# Minibinder design against a DUF4412 domain-containing protein from Bacteroidota

Target sequence: MKNVFIFILMLLSASTMSYSQQASLTIINKSEREMTTKVMQGTEKKSTLHKTVTIAPKGKELIYFSETGRYFTKTMAVLLSKDTLTLNDTLYSKGTPFEVIADSKRGYSNITMKFIVKESKKPILDGSFPITRKEYDEN

Starting binder: SEDEEEAESMRNFLINEGFTGEAREISQRMIAVLDNEDDPAAAIASLRELLAEAEARAADPDVSPDEREDFEVLVSVARYMIERYERQQ

All structures and binding outcomes here are computational predictions, and none comes from an experiment.

## Round 1: Y80L

Y80L causes a large predicted loss of affinity, so the starting design remains the running best. In binder helix 4, Y80 lies against target G95, T96, S128 and F129. With leucine, the binder cannot be placed reliably, which suggests that a smaller, branched side chain cannot cover this patch as the ring does.

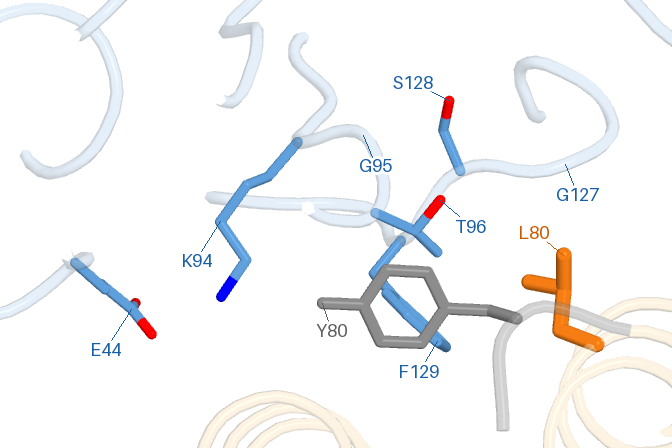
Binder Y80L near target G95, T96, S128 and F129, with the old side chain gray, the new one orange and target residues blue. Dashes in these pictures mark polar contacts in a single prediction; the description keeps to bonds found in a majority of the models.

## Round 2: E2D

Predicted affinity is essentially unchanged by E2D, which is not kept. In binder helix 1, the shorter acid gives up a salt bridge to target R70 but adds a hydrogen bond to target T43, while binder E6 settles against target E44. These changes may offset one another.

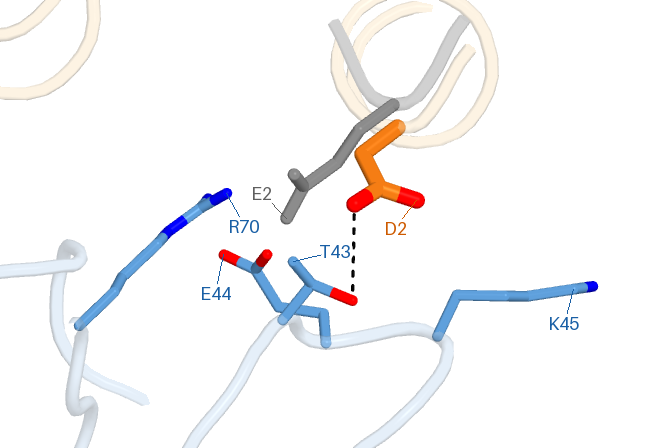
Binder E2D with target T43, E44, K45 and R70.

## Round 3: E6I

With E6I, predicted affinity decreases sharply, and the mutation is dropped. E6, in binder helix 1, pairs with target K94 but also sits near the like-charged target E44. Isoleucine removes the charge and leaves the binding mode uncertain, so the attraction probably matters more than the repulsion.

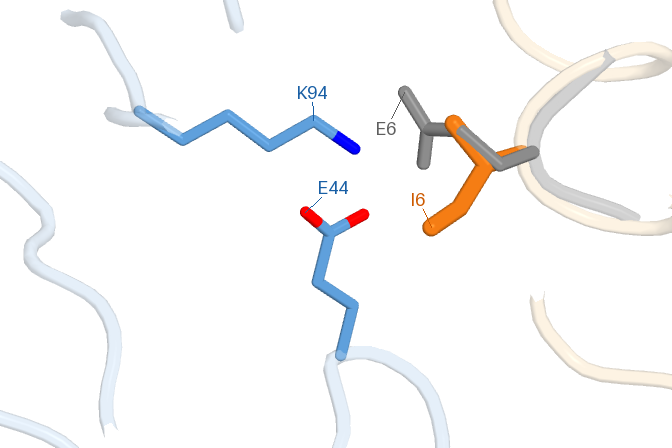
Binder E6I beside target E44 and K94.

## Round 4: E5N

E5N gives a predicted loss and is set aside. The glutamate in binder helix 1 rests against target K45 and forms a salt bridge with it. No dependable complex emerges with asparagine, plausibly because it is both shorter and neutral.

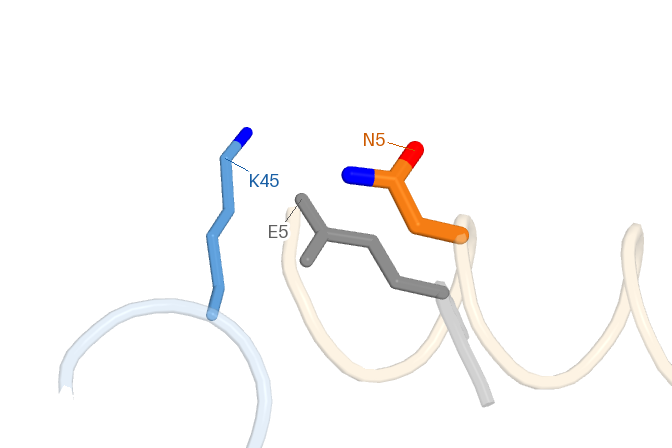
Binder E5N beside target K45.

## Round 5: R79H

Predicted affinity decreases with R79H, leaving the running best as it is. R79, in binder helix 4, forms a salt bridge with target D126 despite the positive target K118 nearby. The histidine variant has no clear placement; its shorter, mostly uncharged side chain probably cannot sustain that bridge.

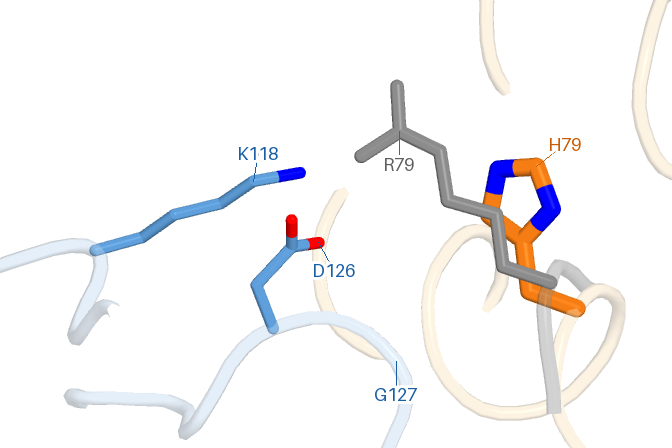
Binder R79H with target K118, D126 and G127.

## Round 6: D66V and E69D

Together, D66V and E69D bring a predicted gain, and this design becomes the running best. In a binder loop, valine loses the salt bridge from D66 to target K121 and finds no lasting partner. In helix 4, D69 retains the hydrogen bond to the target K121 backbone and adds one to target S120. Binder E2 also gains a hydrogen bond to the target E44 backbone. This round alone cannot assign the credit.

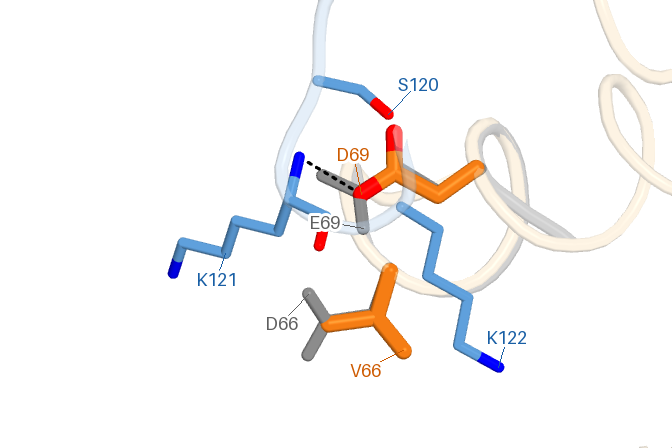
Binder E69D and D66V with target S120, K121 and K122.

## Round 7: E6K

A large predicted loss follows E6K, which is discarded. Lysine puts a positive charge where binder E6 pairs with target K94, and the binder no longer docks convincingly. Since isoleucine also fares badly, this position appears to need its acid.

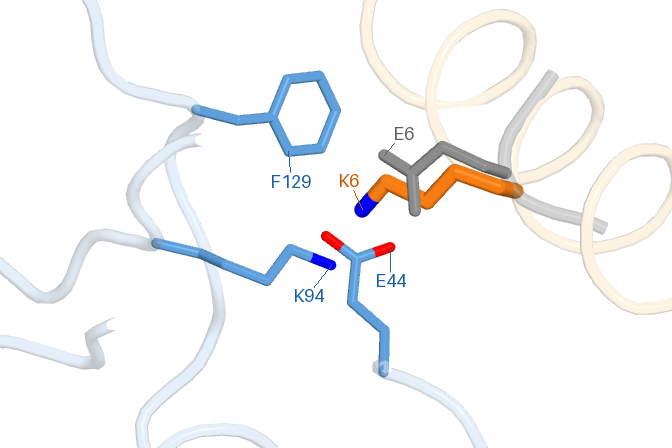
Binder E6K with target E44, K94 and F129.

## Round 8: V66D

V66D increases predicted affinity and is carried forward. The reversion restores the salt bridge between the binder loop and target K121, a likely source of the gain. The running best now differs from the start only by E69D, isolating that mutation as favorable, perhaps because the shorter acid is better placed to bond with target S120.

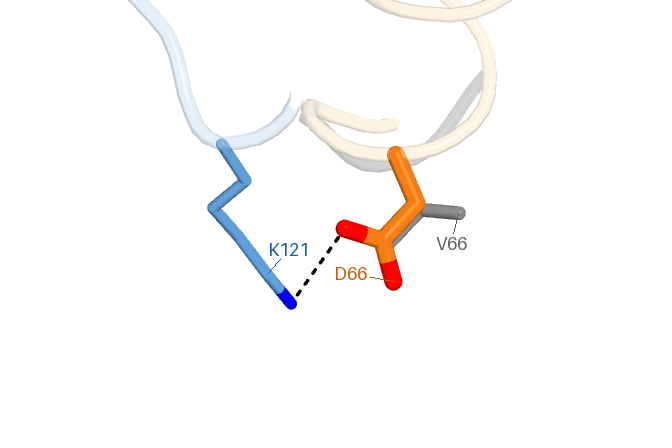
Binder V66D beside target K121.

## Round 9: R87E

R87E decreases predicted affinity and is not retained. In the running best, R87 of helix 4 touches target P97 and F98 and donates a hydrogen bond to the P97 backbone. Glutamate still touches P97 but cannot donate that bond, which may explain the loss. Binder Y80 also loses contact with target G95.

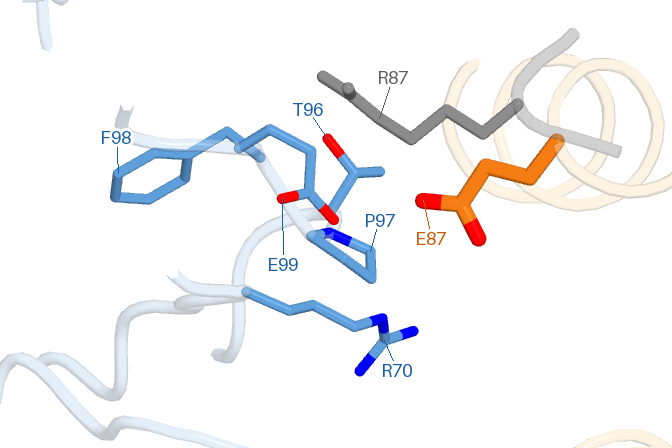
Binder R87E with target T96, P97, F98 and E99.

## Round 10: F13Y and E83V

The pair F13Y and E83V yields a predicted gain, and both join the running best. In binder helix 1, tyrosine lies against target F129 and P130, as phenylalanine does. In helix 4, valine stays against target T96 without the glutamate's hydrogen bond. Valine may suit the threonine's methyl group, but the contacts do not show which mutation helps.

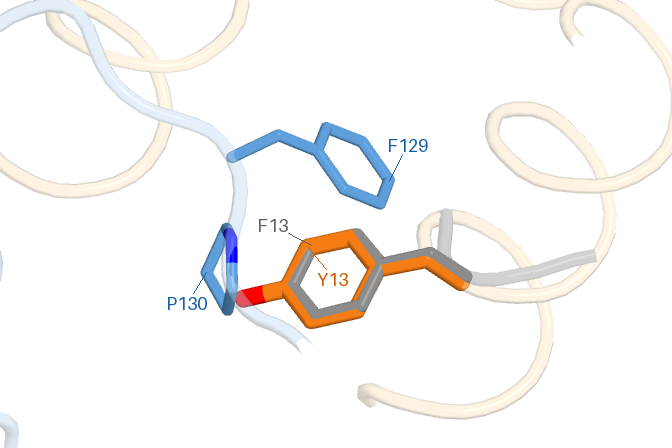
Binder F13Y with target F129 and P130.

## Round 11: E17D and V83S

Predicted affinity decreases when E17D and V83S are combined, so neither is kept. Shortening E17 in binder helix 1 reduces its salt bridge with target K122 to a glancing contact. Binder S83 gains a hydrogen bond to target T96 but offers less nonpolar surface than valine. Either change could contribute.

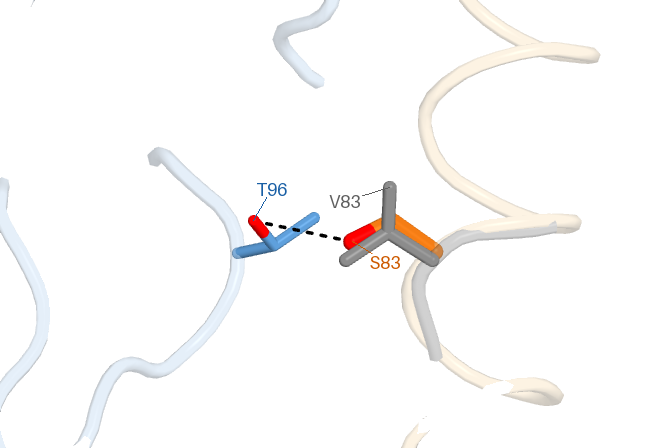
Binder V83S beside target T96.

## Round 12: Y13M and D66E

Y13M with D66E produces a predicted loss, and the running best stands. Binder M13 still meets target F129 and P130, though without an aromatic ring. Binder E66 keeps its charge but loses the salt bridge to target K121. The two effects cannot be separated here.

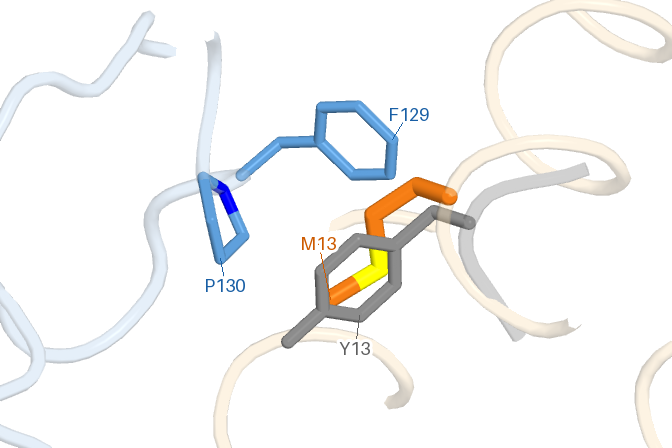
Binder Y13M with target F129 and P130.

## Round 13: Y13L

Y13L decreases predicted affinity steeply and is dropped. Leucine touches the same target residues as tyrosine, F129 and P130, so the contacts alone do not explain the result. A flat aromatic face may fit these two rings better than an aliphatic side chain does.

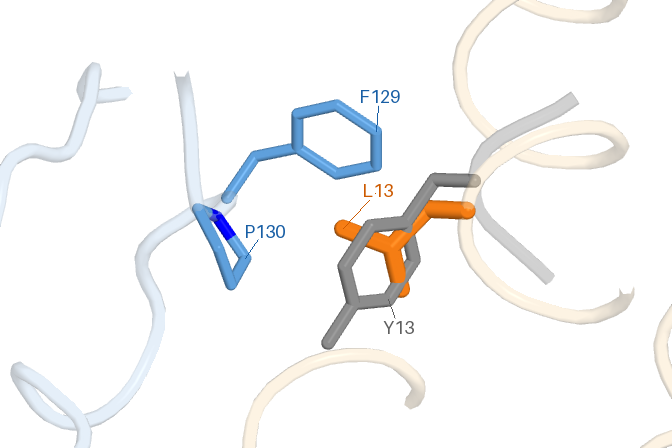
Binder Y13L with target F129 and P130.

## Round 14: E17D

On its own, E17D gives a predicted loss, so binder E17 stays. Aspartate retains the salt bridge to target K122 this time, although its shorter reach may make the geometry poorer. E17D could therefore account for the loss in round 11, leaving the effect of V83S unresolved.

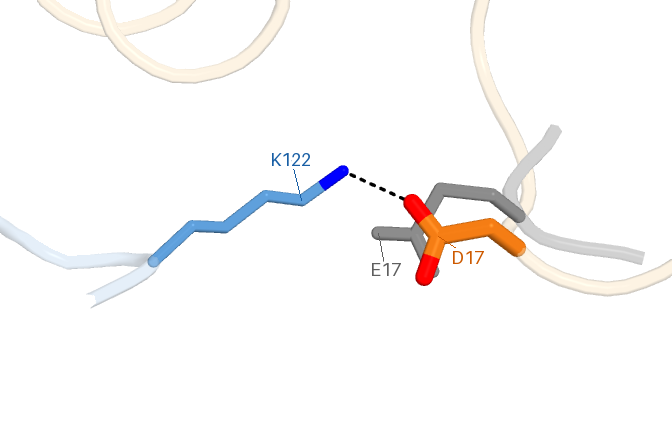
Binder E17D beside target K122.

## Round 15: V73I and S76Y

Combining V73I and S76Y leads to a large predicted loss, and both are discarded. In binder helix 4, V73 touches target K122, while S76 sits against target I124 and hydrogen bonds to the backbone of target L125, G127 and S128. The double mutant has no reliable bound arrangement. Tyrosine is plausibly too bulky for the serine's site, but V73I may also contribute.

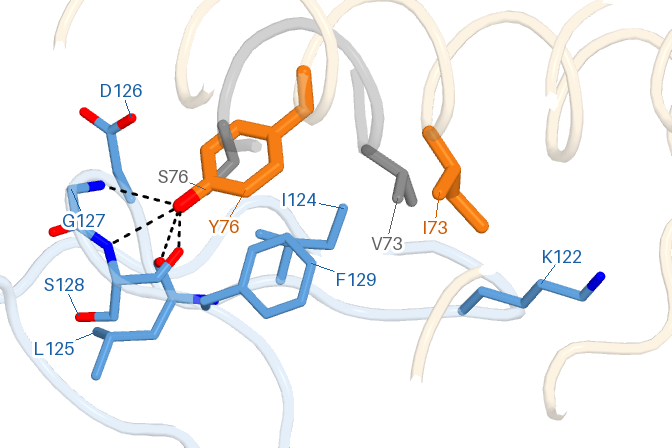
Binder S76Y and V73I with target K122, I124, L125, G127 and S128.

## Round 16: E72P

Predicted affinity increases with E72P, which enters the running best. E72, in binder helix 4, forms a salt bridge with target K118, whereas proline only grazes target K118 and I124. The bridge from binder D66 to target K121 also disappears. These contacts do not explain the gain. Proline usually disrupts helices, and might here shift the local backbone favorably.

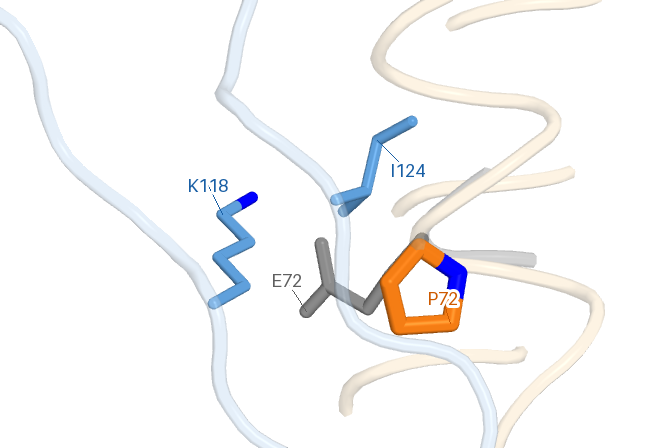
Binder E72P with target K118 and I124.

## Round 17: R84K

R84K results in a predicted loss and is not adopted. Like arginine, lysine in binder helix 4 touches target P97 and lies near the positive target R70, but it lacks the salt bridge to target E44. It thus seems to keep the repulsion without the attraction. Binder E2 gains a hydrogen bond to target T43 and escapes the like charge of target E44, apparently too little to compensate.

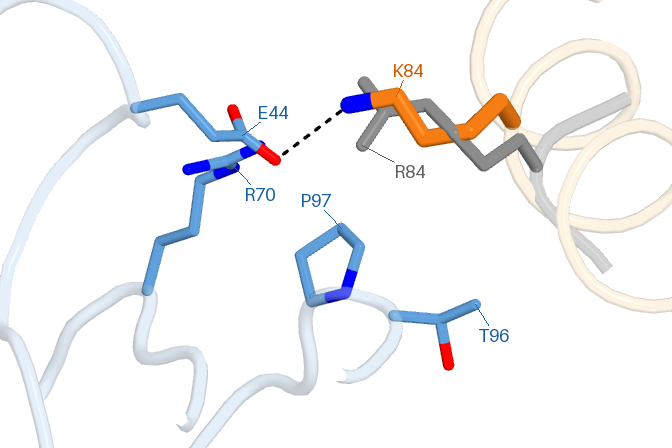
Binder R84K with target E44, R70, T96 and P97.

## The best design and what the target favors

The best design comes from round 16. It carries F13Y, E69D, E72P and E83V, with a confidently modelled interface and a large predicted gain over the start.

Final binder: SEDEEEAESMRNYLINEGFTGEAREISQRMIAVLDNEDDPAAAIASLRELLAEAEARAADPDVSPDERDDFPVLVSVARYMIVRYERQQ

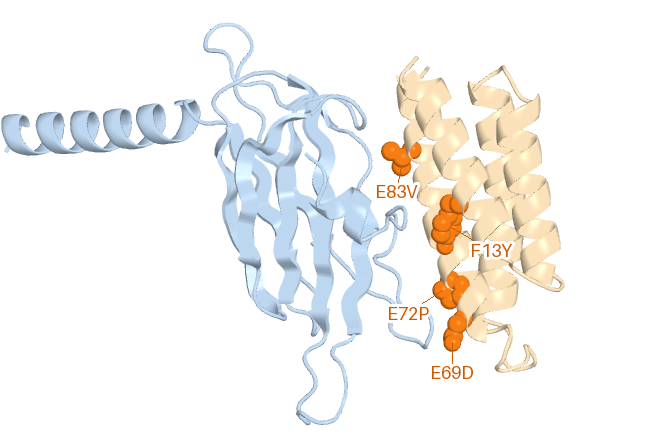
The final complex, with the target pale blue, the binder pale orange and the side chains changed by F13Y, E69D, E72P and E83V as orange spheres.

The predictions favor aromatic side chains at binder positions 13 and 80, which join binder M10 and V77 around target F129. They also favor retaining the small S76 against the target backbone at L125, G127 and S128.

Around this center, the modelled preference is for binder acids facing target lysines: E5 with K45, E6 with K94, and E17 with K122, which binder D70 also engages. Length appears to matter, with glutamate preferred at binder position 17 and aspartate at 69. Arginine is favored at binder positions 79, 84 and 87, reaching target D126, E44 and the P97 backbone, respectively. Binder P72 is favored for unclear reasons, while V83 shows a gain only alongside F13Y.

The predictions argue most strongly against leucine at binder position 13 or 80, removing the acid at position 6, and enlarging positions 73 and 76 together.